# Varying a helical minibinder against a staphylococcal DhaL domain

The starting design is an 86-residue helical minibinder that the prediction cannot place on its target with any confidence. That target is the DhaL domain of SAOUHSC_01193, an uncharacterized protein from Staphylococcus aureus.

Target sequence: KLFADMIIQGAQNLSNNADLVDSLNVYPVPDGDTGTNMNLTMTSGREEVENNLSKNIGELGKTFSKGLLMGARGNSGVILSQLFRGFCKNIESESEINSKLLAESFQAGVETAYKAVMKPVEGTILTVAKDAAQAAIEKANNTEDCIELMEYIIVKANESLENTPNLLAVLKEVGVVDSGGKGLLCVYEGFLK

Starting binder: SSAYAQQILGLIDQLKEEQKRGSSSEVKSETAKRIVDALKAYYKANPDAKAELWELAKKLVRVLVAIPASDEVYDRISQFMMEISQ

The two are predicted to dock like this:
């Protein structure tokens, strides 16, 4: 049940911050809807989980990832769905998540998302996800505490987000960070609530 | 309206019937792969039809959530949806 609560709180935190995420939207076009698209995508996943609760985390993960893809909206929504499809595939046979499995699952999500994108662009949600997963792998060697791991992931995801203007010129020109990356950070922050 | 769209809708209906009948996972996966191939053919012939293709792709996904479809089918449809979402 803790895993289901984590998913629900991640989606809720993104919902609470969708307007902020929309305000950052300059890539690929400044249409102001990245936060809305990510929120609708995550809400679809959250609602699927809420309506089909399972005590098995692998089944919960499958339910969540199917909900995300079914409700996916825009480029950011599809990327988000692929991050969690990879994450949830990695846990599908497991009954519990320890710190190493959590870290490996984030990395599996990154691999799935990069495979889905024909031409990955750094400085985006993909960069934030990749850096967070790499940090998770490194930190998991030093802790078995999943809360400590998530705290470290959030710190490193924020650092990666703040660096996105150095990787993508349009962000530097406007003076903002990547909106998709900010949305992902909001989801990760919600996981600790 | 277009011949491509009618083919795709027909194949989606076929997949729904295969699920209702309890057809094997191999049969359902093959039908799903044909749907993705038809979506790609439609996009190649009509690059401007992204909105319609998106809705057709979501129709396939809605059927797939009820089916234990292979990772290959999910990979194929996800990649297509990414391609047309740009």
């Amino acid at each position: 049940k803790l895993f289901a609560d984590m998913i629900i709180q991640g989606a809720q935190n993104l919902s609470n911050n969708a307007d902020l995420v929309d305000s950052l939207n300059v890539y690929p076009v400044p249409d102001g809807d990245t936060g809305t698209n990510m929120n609708l995508t995550m809400t679809s996943g959250r609602e699927e989980v809420e309506n089909n609760l399972s005590k098995n985390i692998g089944e919960l993960g499958k339910t969540f990832s199917k909900g995300l893809l079914m409700g996916a909206r825009g480029n950011s929504g599809v990327i988000l769905s692929q991050l969690f499809r990879g994450f949830c595939k990695n846990i599908e046979s497991e009954s519990e998540i320890n710190s190493k499995l959590l870290a490996e699952s984030f990395q599996a999500g990154v691999e799935t998302a990069y495979k889905a994108v024909m031409k990955p662009v750094e400085g985006t949600i993909l960069t934030v996800a990749k850096d967070a997963a790499q940090a998770a792998i490194e930190k998991a060697n030093n802790t078995e505490d999943c809360i400590e791991l998530m705290e470290y992931i959030i710190v490193k995801a924020n650092e990666s987000l703040e660096n996105t203007p150095n990787l993508l010129a349009v962000l530097k020109e406007v003076g903002v960070v990547d909106s998709g990356g900010k949305g992902l950070l909001c989801v990760y922050e919600g996981f600790l609530k | 309206s277009s011949a491509y769209a009618q083919q795709i809708l027909g194949l989606i209906d076929q997949l729904k019937e295969e699920q209702k009948r309890g057809s094997s996972s191999e049969v359902k996966s093959e039908t799903a792969k044909r749907i993705v191939d038809a979506l790609k053919a439609y996009y190649k012939a009509n690059p401007d039809a992204k909105a319609e293709l998106w809705e057709l792709a979501k129709k396939l996904v809605r059927v797939l959530v009820a089916i234990p479809a292979s990772d290959e089918v999910y990979d194929r449809i996800s990649q297509f949806m990414m391609e047309i979402s740009q």

All structures and outcomes here come from computation, and none from an assay. Each variant changes the binder and is compared with its parent, the best design up to that point.

## 1. W54I, K58M and V61Y

Binder residues Trp54, Lys58 and Val61 lie along helix 3, with no contacts we can trust in the parent. Changing them together is predicted to be harmful. The variant also lacks a reliable pose, so the cause is unclear.

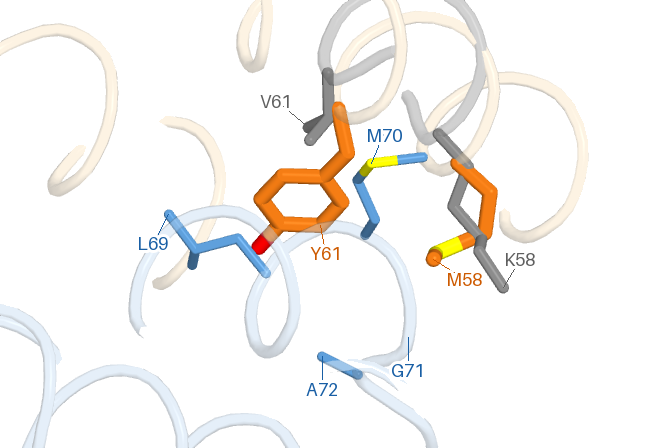
K58M and V61Y near target Leu69, Met70, Gly71 and Ala72, with old side chains gray, new ones orange and target residues blue. Each close-up shows one of several predicted models, with close polar atoms joined by dashes; only those that persist from model to model count as bonds in the text.

## 2. V61N

The binder's Val61, whose partners are undefined, becomes a polar asparagine. The variant ranks about level with the parent. Its placement remains uncertain, so this says little about what the position prefers.

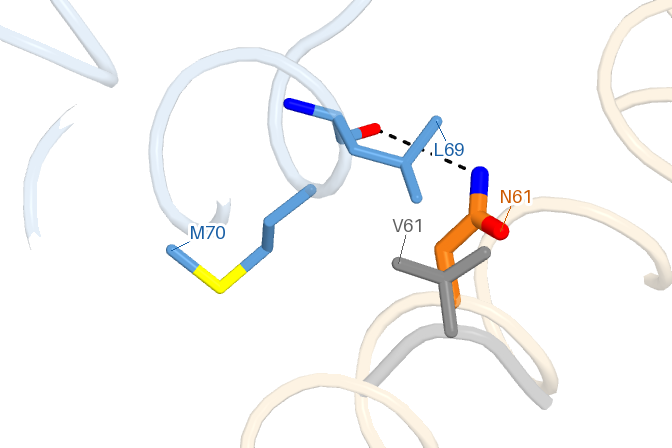
V61N beside target Leu69 and Met70.

## 3. Q79W

On binder helix 4, Gln79, likewise without assignable contacts, gives way to a bulky tryptophan. The change is predicted to be neutral. The extra aromatic surface does not settle the binder into a pose.

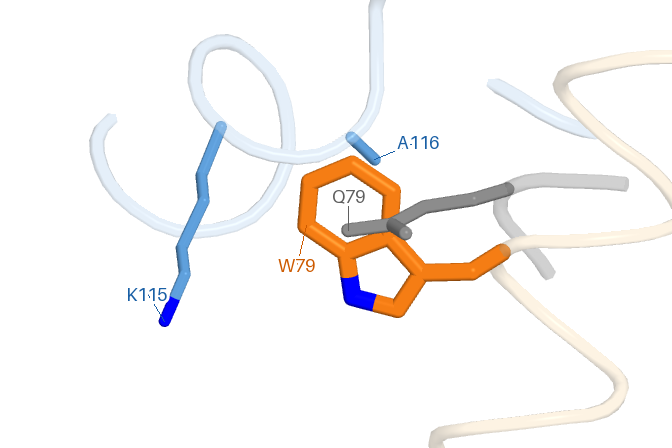
Q79W with target Lys115 and Ala116.

## 4. W54V, V65Q and Y74E

This variant shrinks Trp54 and makes Val65 polar on binder helix 3, and puts an acid in place of Tyr74 on helix 4. None has dependable contacts in the parent. Predicted binding is slightly weaker, and there is still no credible pose to explain why.

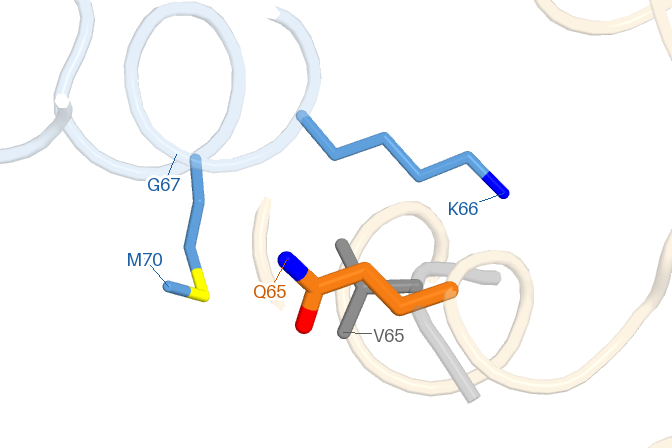
V65Q near target Lys66, Gly67 and Met70.

## 5. L60V and V61N

Asparagine again replaces the binder's Val61, now with neighboring Leu60 shortened to valine; the partners of both are unknown. The pair is predicted to be harmless but brings no gain. Docking stays unresolved, and the starting design remains the parent.

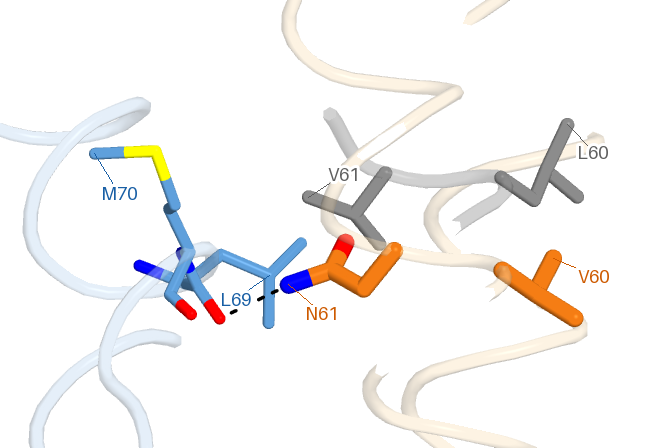
L60V and V61N with target Leu69 and Met70.

## 6. D75T

Asp75, on helix 4 of the still unplaced binder, becomes an uncharged threonine. This ranks better and becomes the parent. There is now a pose to read, in which Thr75 hydrogen-bonds to target Arg85. That bond may help locate the helix, though without an earlier pose we cannot tell what the aspartate was doing.

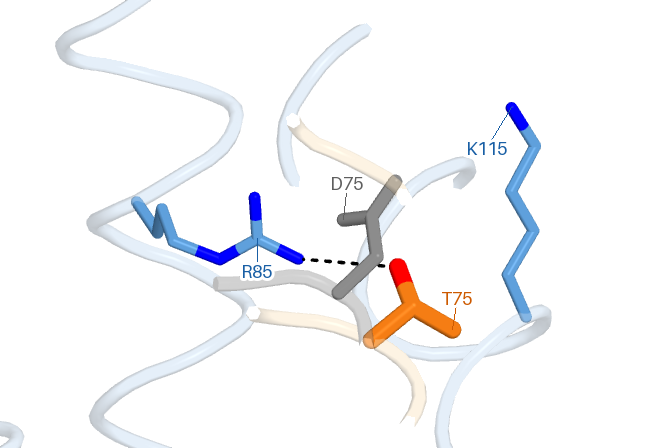
D75T near target Arg85 and Lys115.

## 7. S25Q and M82I

Ser25 on binder helix 2 makes no lasting contact, while Met82 on helix 4 rests against target Asn75, Val78 and Ile79. Together the changes give a predicted gain, and both are kept.

Gln25 stays out of the interface. Ile82 retains target Val78 and Ile79 and trades Asn75 for Ala116. Binder Trp54, Thr75 and Met81 also pick up packing against target Gly74, Lys115 and Val78, respectively. A compact, branched side chain plausibly fits this hydrophobic patch better than flexible methionine, but neither change is tested alone.

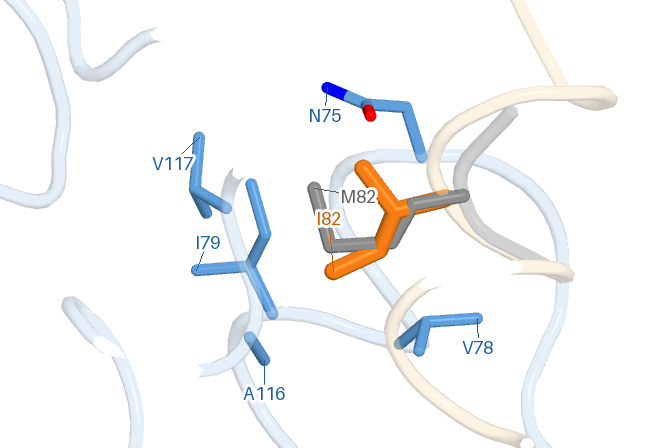
M82I among target Asn75, Val78, Ile79, Ala116 and Val117.

## 8. K58F, V65Y and S78N

Binder Lys58 hydrogen-bonds to the backbone of target Met70 and Ala72. Binder Val65 lies against target Lys66 and Met70, with a backbone hydrogen bond to the former, and binder Ser78 touches and hydrogen-bonds to target Gln82. Replacing all three brings a large predicted loss. The binder can no longer be placed reliably. Larger side chains may crowd a close-fitting face, and phenylalanine cannot make lysine's hydrogen bonds, but the effects cannot be separated.

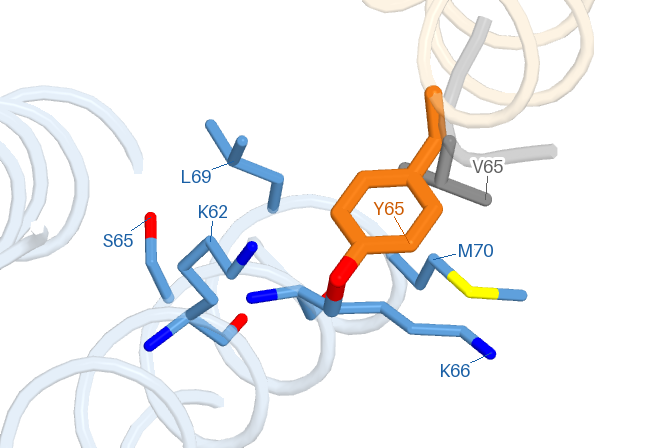
V65Y with target Lys62, Ser65, Lys66, Leu69 and Met70.

## 9. T75D

The binder's Thr75, which hydrogen-bonds to target Arg85 and leans on Lys115, returns to aspartate. Predicted binding is essentially unchanged, so threonine stays.

Asp75 forms salt bridges with both residues, and binder Asp71 gains one with target Lys89, while hydrogen bonds from binder Val65 and Gln79 disappear. Gains and losses may cancel. Threonine's earlier advantage therefore seems to depend on the surrounding design.

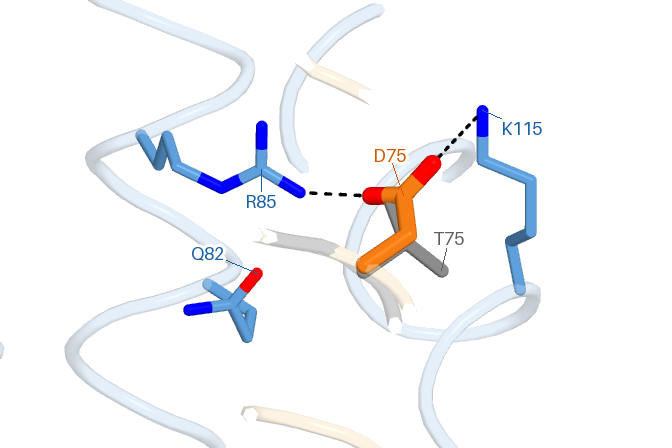
T75D near target Gln82, Arg85 and Lys115.

## 10. I35A, P68D and S78A

In the binder, neither Ile35 on helix 2 nor Pro68 in the loop before helix 4 consistently meets the target, whereas Ser78 hydrogen-bonds to target Gln82. The combination is predicted to be beneficial, and all three changes carry forward.

Asp68 forms salt bridges with target Lys62 and Lys66. Ala78 still sits against Gln82 without the hydrogen bond, and Ala35 makes no steady contact. Pairing an acid with the lysines is an appealing explanation, although the alanines, which favor helices, may contribute too.

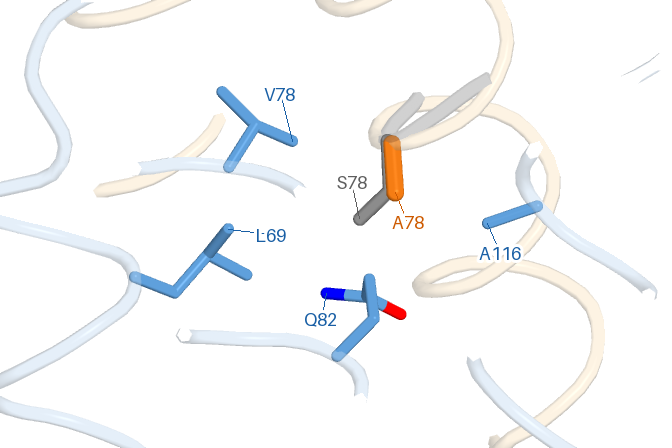
S78A among target Leu69, Val78, Gln82 and Ala116.

## 11. D68Y

Tyrosine replaces the binder's Asp68, the partner of target Lys62 and Lys66. The variant ranks worse. Tyr68 lies against Lys66 but cannot form salt bridges, and farther away binder Trp54 loses its packing with target Arg73 and Gly74. This single change supports the idea that negative charge suits the loop.

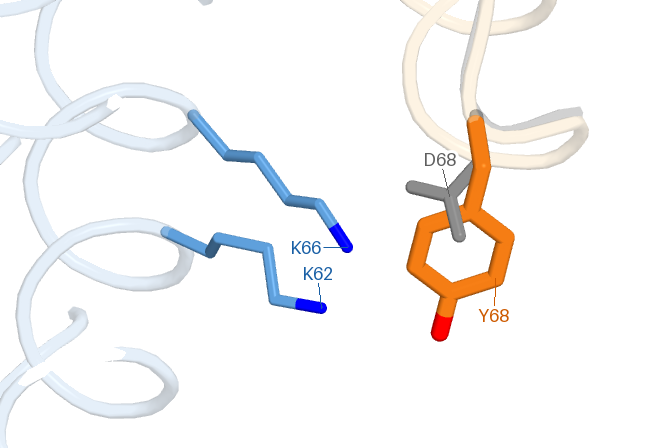
D68Y beside target Lys62 and Lys66.

## 12. V27T, A38V and Y74E

Val27 and Ala38 on binder helix 2 have no regular target partners, while Tyr74 packs against target Leu69 and Arg85. The set is predicted to be neutral and is not kept. Thr27 and Val38 stay out of contact; Glu74 loses Leu69 but keeps Arg85 and adds a salt bridge to it. Charge pairing may compensate for lost packing, with the caveat that two other changes accompany it.

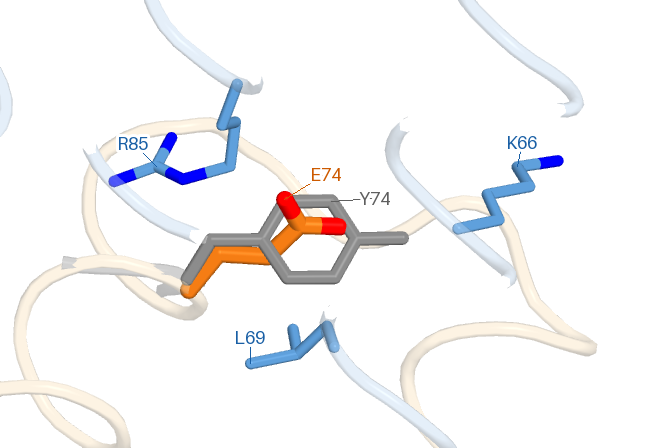
Y74E with target Lys66, Leu69 and Arg85.

## 13. T75E

Binder Thr75, in contact with target Arg85 and Lys115, becomes the longer, acidic glutamate. The ranking hardly moves, and the parent stands. Glu75 keeps the Lys115 packing but gives up the Arg85 hydrogen bond, while binder Asp71 gains a salt bridge to target Lys89. This basic surface appears to accept several polar arrangements.

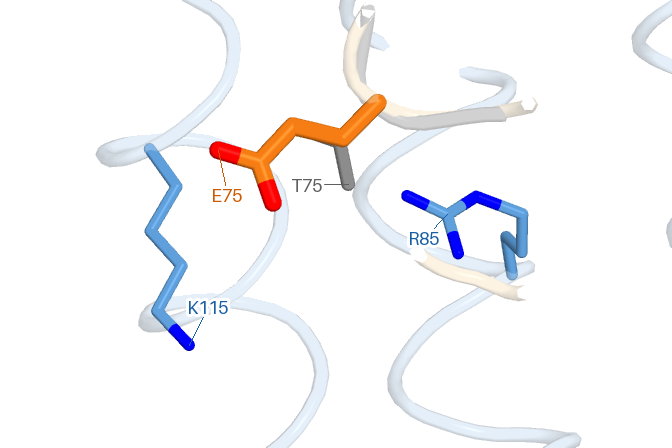
T75E near target Arg85 and Lys115.

## 14. Y74D

Here the binder's Tyr74, resting on target Leu69 and Arg85, becomes aspartate. The change is predicted to be deleterious. Asp74 touches Arg85 without forming a salt bridge and loses Leu69, and binder Asp68 loses its bridge to target Lys66. One carbon shorter than glutamate, aspartate perhaps cannot reach the geometry needed to make up for the missing ring.

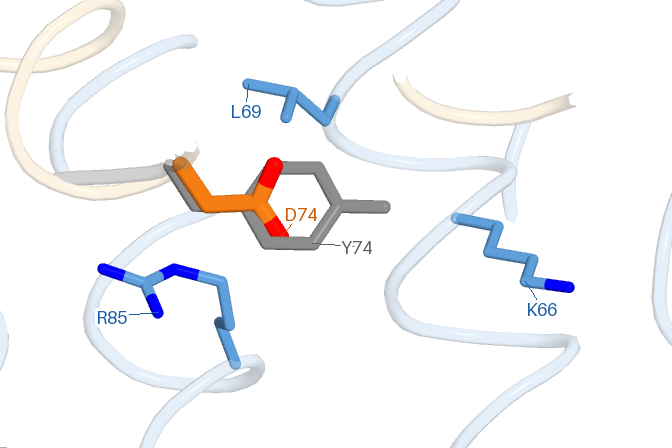
Y74D beside target Lys66, Leu69 and Arg85.

## 15. V61I

Binder Val61 nestles against target Leu69 and Met70, and isoleucine adds one carbon. This is predicted to be harmless, though valine is retained. Ile61 has the same partners, while a few contacts elsewhere lapse, including binder Val65 with target Met70. The extra bulk seems to find nothing more to cover.

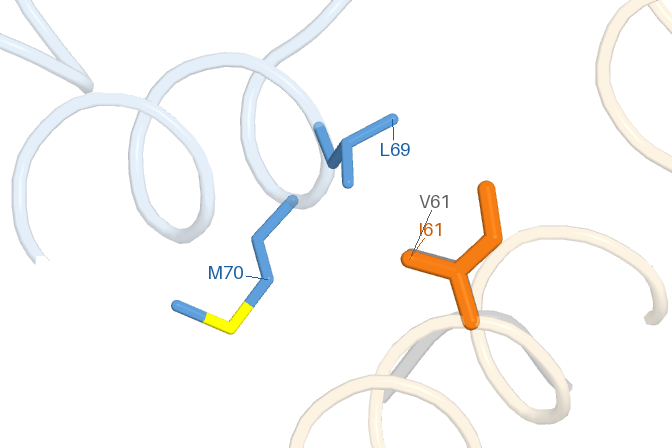
V61I against target Leu69 and Met70.

## 16. K40W

Lys40 on binder helix 2, which has no persistent target contact, becomes tryptophan. Predicted binding is stronger, making this the new parent.

Trp40 packs against target Met118, and its broad ring probably extends the interface by covering that hydrophobic side chain. Small adjustments accompany it: binder Lys58 gains a hydrogen bond to the backbone of target Leu69, while binder Ser85 loses one to target Asn75.

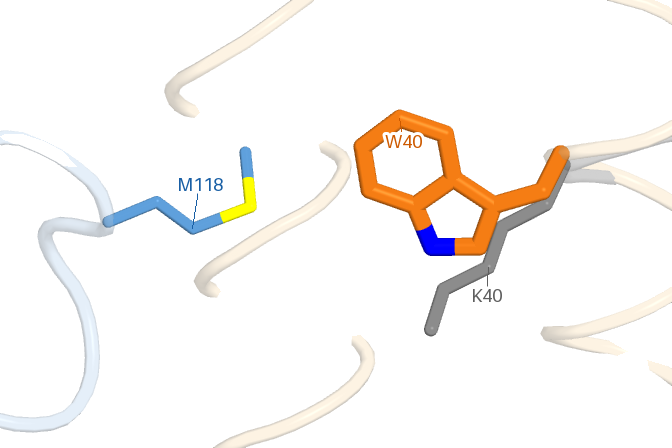
K40W with target Met118.

## 17. Y74M

Methionine offers a flexible hydrophobic substitute for binder Tyr74, which still contacts target Leu69 and Arg85. The result is a slight predicted loss. Met74 keeps only Arg85, although binder Asp71 gains a salt bridge to target Lys115. Like both acids, methionine misses Leu69, suggesting that the ring's shape is what spans the two target residues.

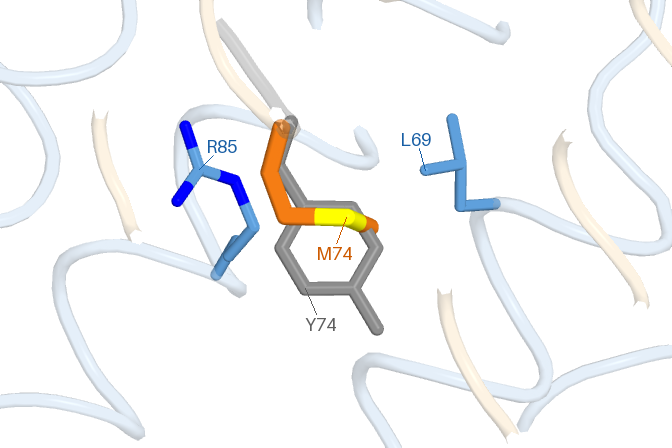
Y74M near target Leu69 and Arg85.

## 18. K58M

Binder Lys58 donates hydrogen bonds to the backbone of target Leu69, Met70 and Ala72; methionine has a similar shape without the amino group. The variant ranks slightly worse. Met58 simply packs against Met70, and binder Gln86 gains a hydrogen bond to target Asn75. Lysine likely suits the exposed carbonyls where this target helix ends, with the new contacts perhaps softening its loss.

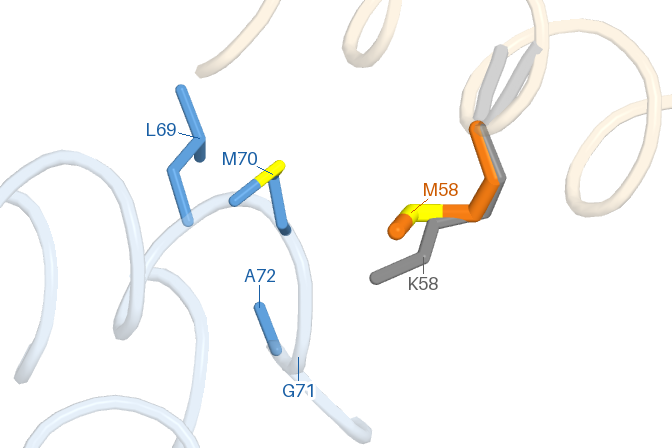
K58M beside target Leu69, Met70, Gly71 and Ala72.

## The final design and what the target favors

The best design is variant 16, carrying S25Q, I35A, K40W, P68D, D75T, S78A and M82I. It ranks far better than the start, although its predicted interface is only moderately confident.

Final binder: SSAYAQQILGLIDQLKEEQKRGSSQEVKSETAKRAVDALWAYYKANPDAKAELWELAKKLVRVLVAIDASDEVYTRIAQFMIEISQ

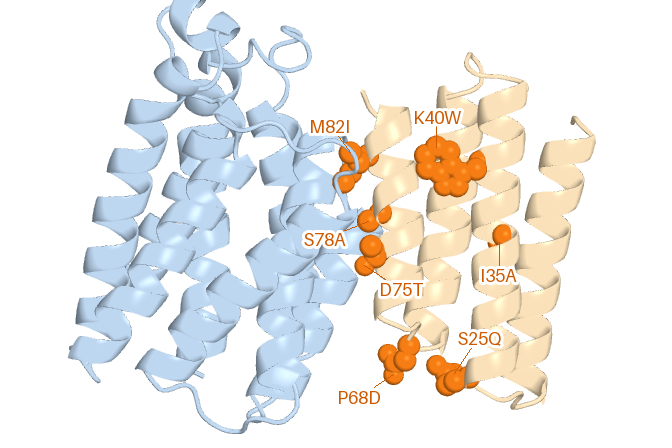
The final complex, with the target pale blue, the binder pale orange and side chains that differ from the start as orange spheres.

The predictions favor a binder that presents helices 3 and 4, with hydrophobic packing flanked by charged and polar contacts. Binder Val61 and Val65 cover target Met70 and its neighbors, while binder Trp54, Met81 and Ile82 gather around target Val78. A branched hydrophobe at binder position 82 and a small residue at 78 fit well, though neither is tested alone. Tryptophan at 40 usefully extends the interface over target Met118.

Among the polar contacts, the predictions favor an acid at binder position 68 facing target Lys62 and Lys66, and, more mildly, lysine at 58 for the target backbone. Tyrosine at 74 spans target Leu69 and Arg85, with glutamate a possible alternative. Binder position 75 accepts threonine or either acid once the surrounding interface is established.

The changes to avoid are trading the loop acid for tyrosine, putting aspartate or, less seriously, methionine at 74, removing the amino group at 58, and above all enlarging binder positions 58, 65 and 78 together.